# Reading a minibinder interface, substitution by substitution

The starting design is a helical minibinder of 81 residues that sits against the strands and loops of a bacterial N-acetyltransferase.

Target sequence: MITNNKFFIHESSYLDENVEIGEGTKIWHFSHIQSGSIIGENCSIGQNVNISNNVKIGDHVKIQNNVSVYEGVELADYVFCGPSMVFTNIKVPRSEFPQKGSANYVKTIVKKSASIGANASILCGITIGEYAMIGSGTVVTKDVPDYALVIGNPGKVVGLVDKKGNKVQ

Starting binder: SEEELNRAILQGLLEIIKNLGKKSKEENLARLRAMADAVKDTEAGREMKIYTKTVYVMVLQEFGEDAAKNAAARKMKEEAQ

Here is the predicted structure of the unmutated complex.
Amino acid sequence: MITNNKFFIHESSYLDENVEIGEGTKIWHFSHIQSGSIIGENCSIGQNVNISNNVKIGDHVKIQNNVSVYEGVELADYVFCGPSMVFTNIKVPRSEFPQKGSANYVKTIVKKSASIGANASILCGITIGEYAMIGSGTVVTKDVPDYALVIGNPGKVVGLVDKKGNKVQ
Amino acid sequence: SEEELNRAILQGLLEIIKNLGKKSKEENLARLRAMADAVKDTEAGREMKIYTKTVYVMVLQEFGEDAAKNAAARKMKEEAQ
């Protein structure tokens, strides 16, 4: 176990140089935080999580197991990423025609207190609004407005939620 | 009461969500504008404004959902900032 008086990182996890990690954050097994990334205070980073280069993550963010947060993704405070949810950063990927480098990565913004359910897929170039709730297994293809409940493939707004995530009737 | 007004606003918004595909863009927007105007000077209207805005954005997205048009509009908004 690797622990200092600022944050916790399990010894099986790898931290690149030039990474900032806020006080109280915990990083569990088999995770990798790549160079240039900033993680705020009191976050929980699960097992087998990849945080790519130059990623910004706010305070009180919870990232569950088996999530990759690619370059181009920004997570605001109190965001929840459910287990095995998927981000992307290239709209039209072709192995034959690689698009390497930060200039090609399409930005995705997850605003304060949004929650993304297990196995949800988020197309790049999308903003997920504050307090939005993305149901498990949803494929999000369009911007999600604040406080929206989005379910399905393709994801559609089916309801509204309060700040605690309960459906409003 | 304000609580009854909150509930009425919410039920109107949920009805719009439920019936989105059954009404035109103009019908949906007219309904939303009428609701917003009716309650704009009330505490309930202020409290429910976040939800009204969410439904408004949802309507605009549904009736402007050409993927290329949506991508172009998003890029133009980013460039304007």
């Amino acid at each position: 176990m690797i622990t200092n008086n600022k944050f916790f990182i399990h010894e099986s996890s790898y931290l690149d140089e030039n990474v900032e990690i806020g006080e109280g954050t915990k990083i569990w097994h088999f995770s990798h935080i790549q160079s240039g990334s900033i993680i705020g205070e009191n976050c929980s980073i699960g097992q087998n999580v990849n945080i790519s280069n130059n990623v910004k993550i706010g305070d009180h963010v919870k990232i569950q197991n088996n999530v990759s947060v690619y370059e181009g993704v920004e997570l605001a405070d109190y965001v929840f990423c459910g287990p095995s949810m998927v981000f992307t950063n290239i709209k039209v990927p072709r192995s034959e025609f690689p698009q390497k480098g930060s200039a090609n990565y399409v930005k995705t913004i997850v605003k304060k207190s949004a929650s993304i359910g297990a196995n949800a897929s988020i197309l790049c170039g999308i903003t997920i609004g504050e307090y939005a709730m993305i149901g498990s297994g949803t494929v999000v293809t369009k911007d999600v407005p604040d406080y929206a409940l989005v379910i399905g493939n393709p994801g559609k707004v089916v309801g509204l939620v309060d700040k605690k995530g309960n459906k409003v009737q | 009461s304000e609580e009854e007004l909150n509930r009425a606003i919410l039920q109107g918004l949920l009805e719009i969500i439920k019936n989105l595909g059954k009404k035109s863009k103009e019908e949906n927007l007219a309904r939303l504008r009428a609701m917003a105007d009716a309650v704009k000077d009330t505490e309930a209207g202020r409290e429910m404004k976040i939800y009204t805005k969410t439904v408004y954005v949802m309507v605009l997205q549904e009736f402007g959902e050409d993927a290329a048009k949506n991508a172009a509009a998003r890029k133009m908004k980013e460039e304007a900032q």

Two binder helices make the contact. On helix 1, L10 and L14 lie by the target's C-terminal end, while I17 covers the target strand from V157 to L160. Helix 3 lays I50, Y51, T54, V57, M58 and Q61 across that strand and the target segment from D143 to A148. Throughout, residues numbered above 100 belong to the target.

Every structure and every shift in binding here comes from computation, not experiment. Each variant is built on the best design so far, the current lead, and compared with it.

## 1. I17Q, A36F, Y51R and T54A

Problem: Binder I17 covers the target strand, and A36, in helix 2, has no lasting contact. Y51 lies against Y147 and L160 and hydrogen-bonds to the V161 backbone, while T54 bonds to the D146 backbone. What is the predicted consequence of I17Q, A36F, Y51R and T54A for target engagement?

Solution: Probably weaker engagement, so the starting design stays. The variant has no reliable modelled position. Disturbing several contact residues at once is a plausible cause, but none can be singled out.

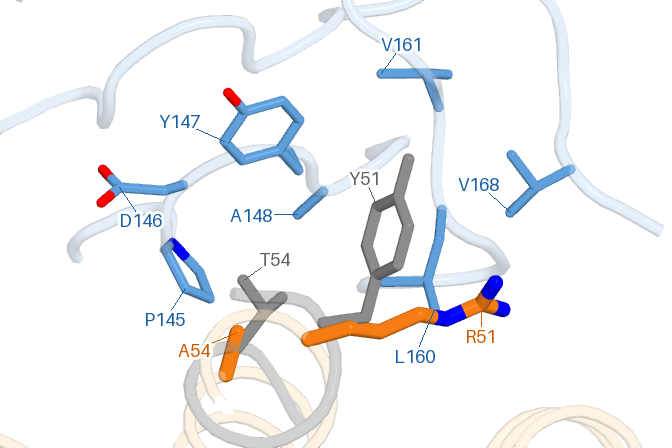
T54A and Y51R overlaid on the earlier pose, with old side chains gray, new ones orange, and target residues including P145, Y147 and L160 blue. Dashes in these pictures mark polar contacts in a single prediction; the description keeps to bonds found in a majority of the models.

## 2. K53Y and T54A

Problem: In helix 3, K53 makes no stable contact, while T54 presses against target P145, D146, A148 and L160. Is the K53Y, T54A variant predicted to improve on the current lead?

Solution: Yes, a large improvement, and both substitutions carry forward. Y53 has no persistent contact, and A54 only grazes P145, D146 and L160. Binder M58 now reaches P145 and A148, although Y51 loses its hold on V161. A smaller residue at 54 may let the helix settle differently, but the two substitutions are not tested separately.

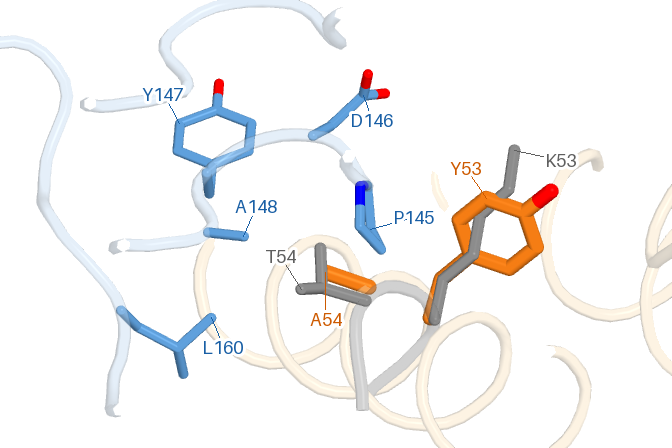
T54A and K53Y beside target P145 to A148 and L160.

## 3. Y51D and V57L

Problem: Binder Y51 rests on Y147, L160 and V168, and V57 on P145. Say we put Y51D and V57L into helix 3. Gain, loss, or no real change in predicted binding?

Solution: A large loss, with no dependable placement on the target. Swapping an aromatic ring for a short, charged aspartate probably suits this hydrophobic patch poorly, though the larger leucine may contribute.

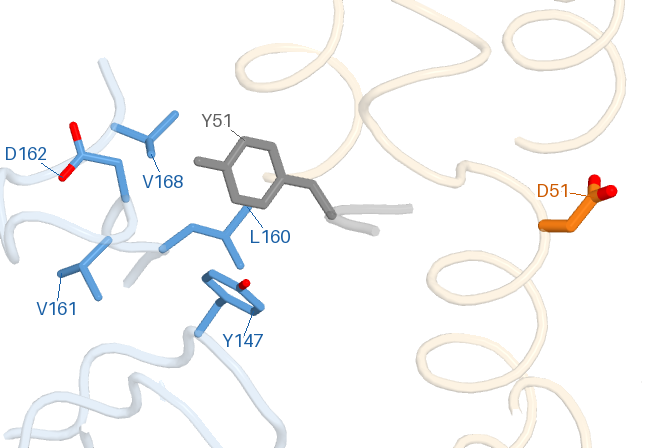
Y51D overlaid on the earlier pose, near target Y147, L160 and V168.

## 4. E47Q

Problem: E47, in helix 3, has no consistent target partner, and E47Q removes its charge. Can this variant out-bind the current lead in the prediction?

Solution: No, it roughly ties and is not kept. Q47 brushes Y147 and K163, and binder Y51 regains its bond to V161, while V55 loses touch with L160. These small shifts may cancel.

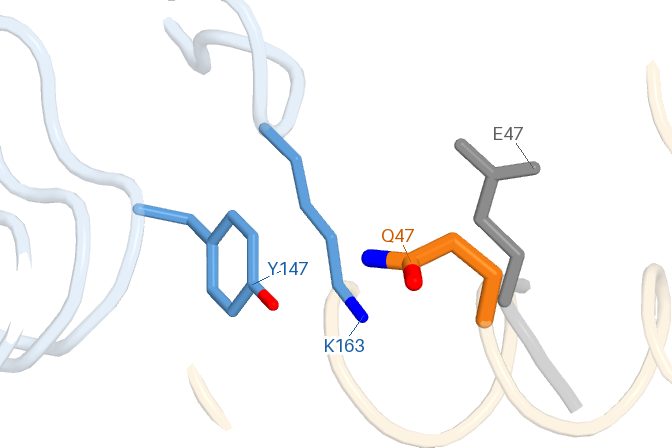
E47Q with target Y147 and K163.

## 5. L10F and M58K

Problem: L10 in helix 1 touches V168, and M58 in helix 3 lies against P145, A148 and V157. Do L10F and M58K improve or worsen modelled binding?

Solution: They worsen it greatly, and no clear binding arrangement emerges. Lysine brings a charge to a nonpolar surface, a likely penalty, but phenylalanine's bulk could also matter.

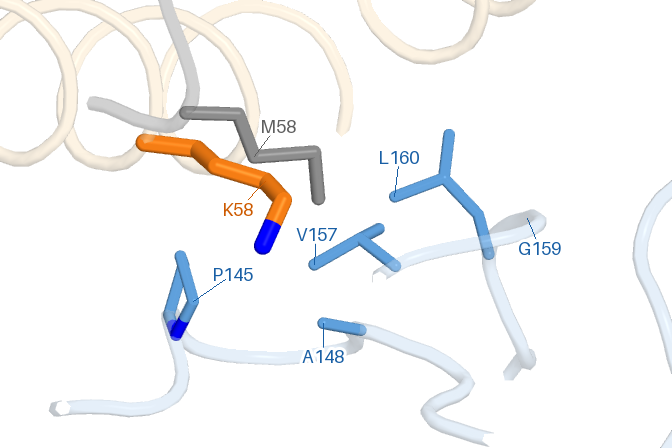
M58K overlaid on the earlier pose, near target P145, A148 and V157.

## 6. I17Q

Problem: Binder I17 spans the target strand at V157, V158, G159 and L160. What is the expected binding outcome of I17Q alone?

Solution: Probably much diminished binding, with the binder's position left uncertain. This lead seems to depend on isoleucine's hydrophobic cover of the strand, which polar glutamine does not replace.

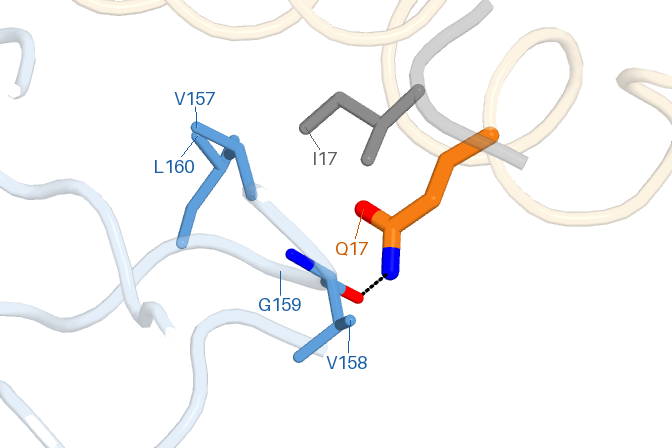
I17Q beside target V157 to L160.

## 7. L10H and I17H

Problem: Helix 1 meets V168 through L10 and the target strand through I17. Predict the consequence of L10H and I17H for target engagement.

Solution: Probably far weaker engagement. There is no trustworthy structure to inspect, but two polar rings are plausibly poor replacements for aliphatic side chains on this face.

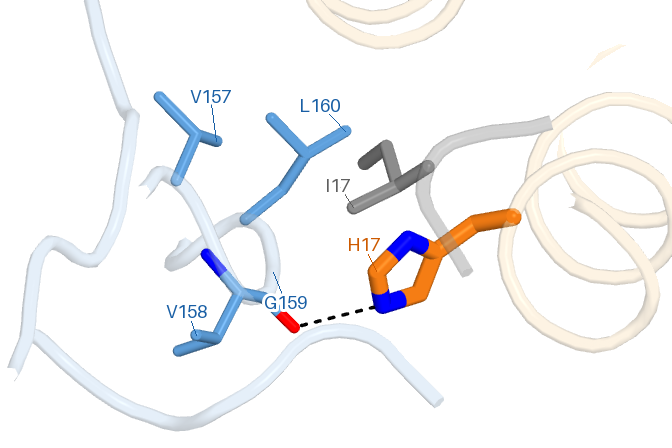
I17H beside target V157 to L160.

## 8. R74K

Problem: R74, in helix 4, makes no lasting contact with the target. Is R74K predicted to be an improvement on the current lead?

Solution: No, it is roughly equal, and the lead stands. K74 also finds no partner, and keeping the charge at a noncontact position presumably changes little.

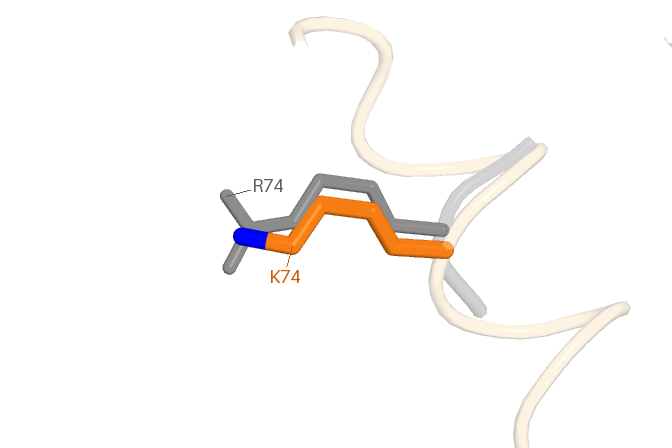
R74K, with no target residue near enough to show.

## 9. L10S and I17V

Problem: Binder L10 leans on V168, and I17 on V157 to L160. Say we shorten both with L10S and I17V. Gain, loss, or no real change in computed binding?

Solution: A large loss, without a well-defined complex. Both substitutions remove hydrophobic surface from helix 1, which may loosen its grip, but their separate shares are unknown.

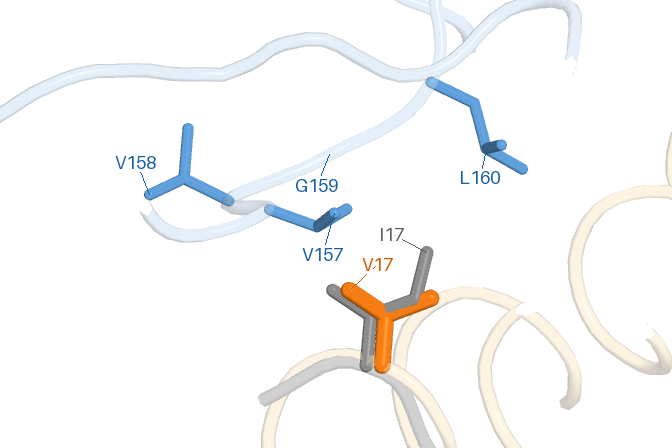
I17V beside target V157 to L160.

## 10. I17W and M58Q

Problem: Binder I17 lies along the target strand, and M58 touches P145, A148 and V157. Is a variant with I17W and M58Q expected to out-bind the current lead?

Solution: No, it falls far short and cannot be placed with confidence. Tryptophan may be too bulky for the strand, glutamine too polar for methionine's patch, or both.

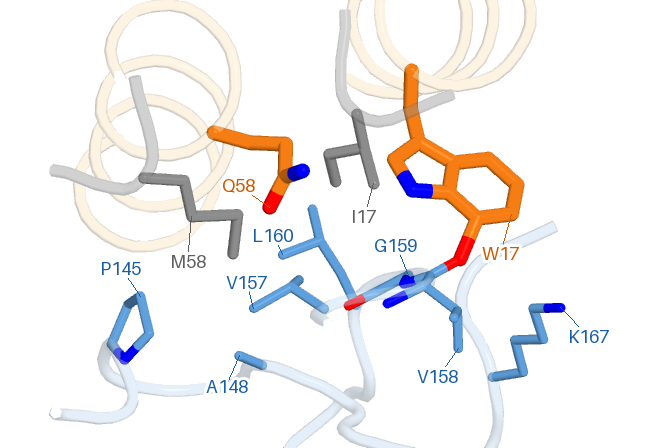
I17W and M58Q with target P145, A148 and V157 to L160.

## 11. I17Q, K23F, I50K and R74A

Problem: Binder I17 covers the strand and I50, in helix 3, touches Y147. Neither K23, in a loop, nor R74 holds on to the target. Do I17Q, K23F, I50K and R74A improve or worsen predicted binding?

Solution: They improve it, and all four carry forward. Q17 hydrogen-bonds to the V158 backbone. K50 forms a salt bridge with E130 while lying against D146 and Y147, and F23 and A74 make no regular contact. Elsewhere, binder E47 bonds to Y147 and Y51 to V161, though M58 leaves P145 and A148, and Q61 loses its bond to D143.

I17Q alone is a large predicted loss, so its companions evidently change the balance. K50 is a reasonable candidate, since lysine offers both a nonpolar stem and a charged tip, but no variant isolates it.

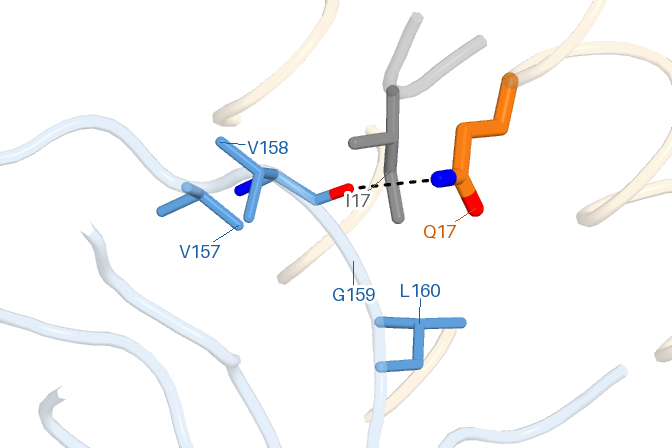
I17Q with target V157, V158, G159 and L160.

## 12. L14Q

Problem: L14, in helix 1, nestles against target V168 and Q169. What is the expected binding outcome of L14Q?

Solution: Probably diminished binding, so leucine stays. Q14 still touches both residues and adds hydrogen bonds to their backbones. Those bonds may not repay the cost of pulling a polar amide out of water.

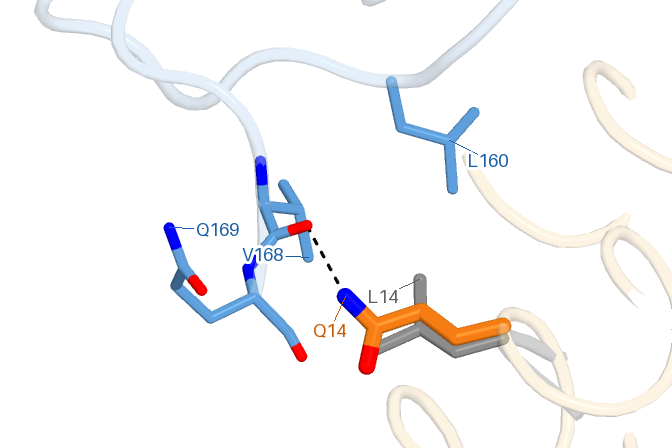
L14Q with target L160, V168 and Q169.

## 13. A44E

Problem: A44, in helix 3, has no sustained contact with the target. Predict the consequence of A44E for target engagement.

Solution: Probably stronger engagement, and this variant becomes the current lead. E44 has no stable target partner either, so the contacts do not explain the gain.

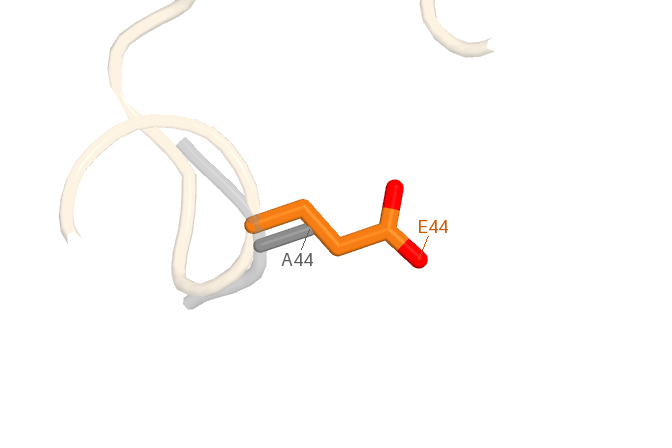
A44E, with no target residue near enough to show.

## 14. Y51F

Problem: Binder Y51 touches Y147, L160 and V168 and hydrogen-bonds to the V161 backbone. Is Y51F, which removes the hydroxyl, predicted to improve on the current lead?

Solution: No, it is a large step backward. F51 still meets Y147 and L160, but the hydrogen bond and the V168 contact are gone. The hydroxyl likely anchors the ring in this lead.

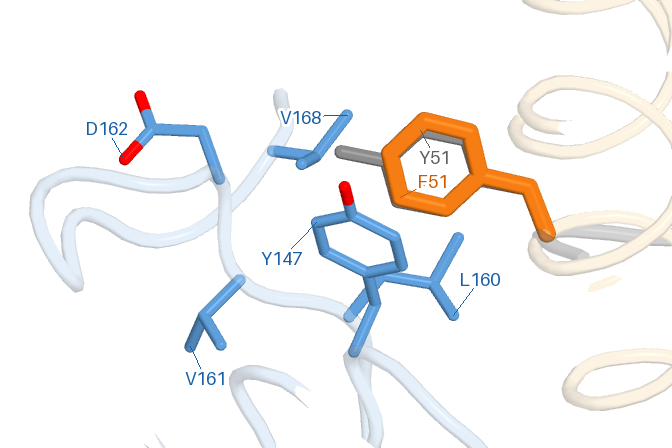
Y51F with target Y147, L160, V161 and V168.

## 15. K77Y

Problem: In the current lead, K77 of helix 4 forms a salt bridge with D143. Say we introduce K77Y. Gain, loss, or no real change in predicted binding?

Solution: No real change, and lysine stays. Y77 hydrogen-bonds to target K111 instead, perhaps trading one peripheral polar contact for another of similar worth.

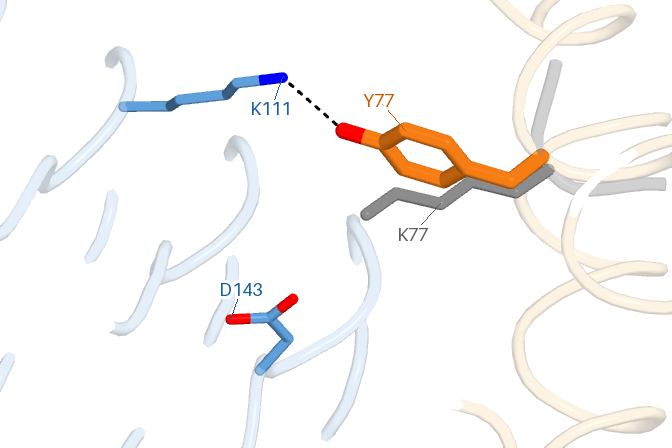
K77Y with target K111 and D143.

## 16. A54R and D66N

Problem: A54 in helix 3 sits against P145, and D66, in a binder loop, touches K142. Can the A54R, D66N variant out-bind the current lead in the prediction?

Solution: No, it falls far short, with no settled binding position. A long, charged arginine probably crowds the spot where helix 3 lies close to the target. Losing a negative charge beside K142 could add to the cost.

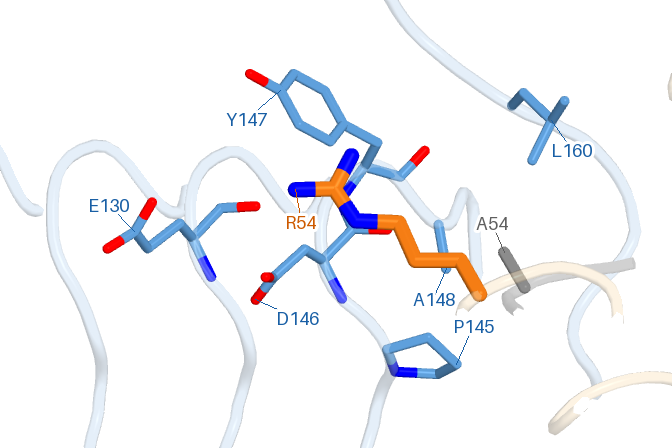
A54R overlaid on the earlier pose, near target E130, P145 to A148 and L160.

## 17. K50R, Y51V, Y53L and M58Y

Problem: Along helix 3, K50 pairs with E130, Y51 bonds to V161, Y53 now touches P145, and M58 meets V157 and G159. Do K50R, Y51V, Y53L and M58Y improve or worsen computed binding?

Solution: They worsen it sharply, leaving no reliable complex, and are dropped. Given the Y51F result, losing that tyrosine is a likely cause, although the other substitutions may contribute.

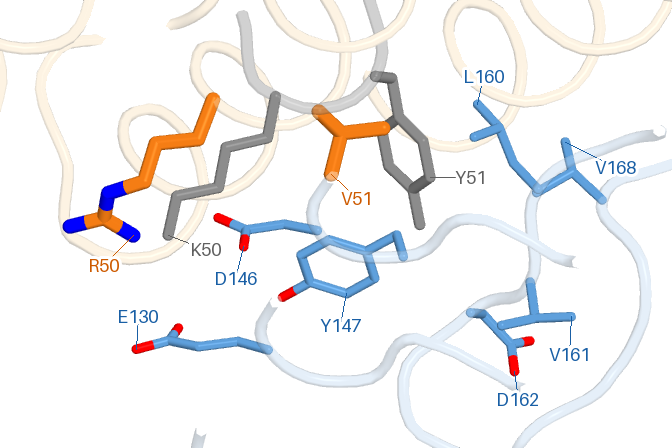
Y51V and K50R with target residues including E130, Y147, L160 and V161.

## The final design and what this target wants

The best design is variant 13, which carries I17Q, K23F, A44E, I50K, K53Y, T54A and R74A. It is predicted to bind far better than the start, with a confidently modelled interface.

Final binder: SEEELNRAILQGLLEIQKNLGKFSKEENLARLRAMADAVKDTEEGREMKKYTYAVYVMVLQEFGEDAAKNAAAAKMKEEAQ

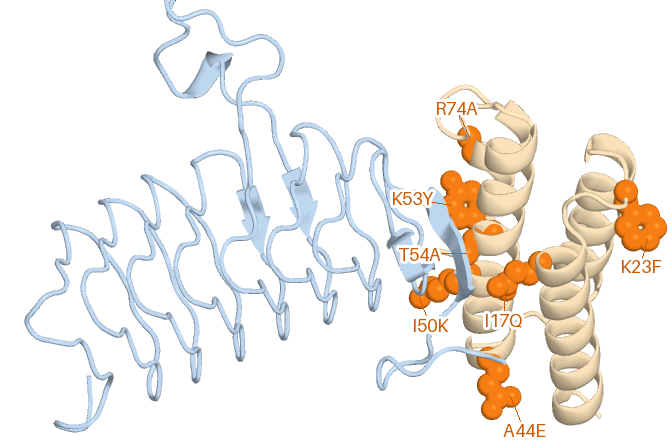
The final complex, with the target pale blue, the binder pale orange, and side chains that differ from the start as orange spheres.

The predictions favor an interface centered on helix 3. Binder position 51 calls for tyrosine, with its ring against Y147 and L160 and a hydrogen bond to the V161 backbone. Every variant replacing it fares worse. Small alanine at 54 and tyrosine at 53 sit by P145, and lysine at 50 reaches E130, though each arrives alongside other substitutions. Nonpolar V57 and M58 complete this face. Glutamate at 44 is favored without a direct contact to explain it.

On helix 1, the predictions favor keeping leucines at 10 and 14 against the target's C-terminal end. Position 17 depends on context: glutamine, bonded to the V158 backbone, succeeds here only together with K23F, I50K and R74A. The substitutions tried singly at 47, 74 and 77 make little difference.

The results argue against charged side chains at 51, 54 and 58 and against stripping hydrophobic surface from helix 1, although much of that evidence comes from combined substitutions. As L14Q shows, extra hydrogen bonds alone do not guarantee better predicted binding.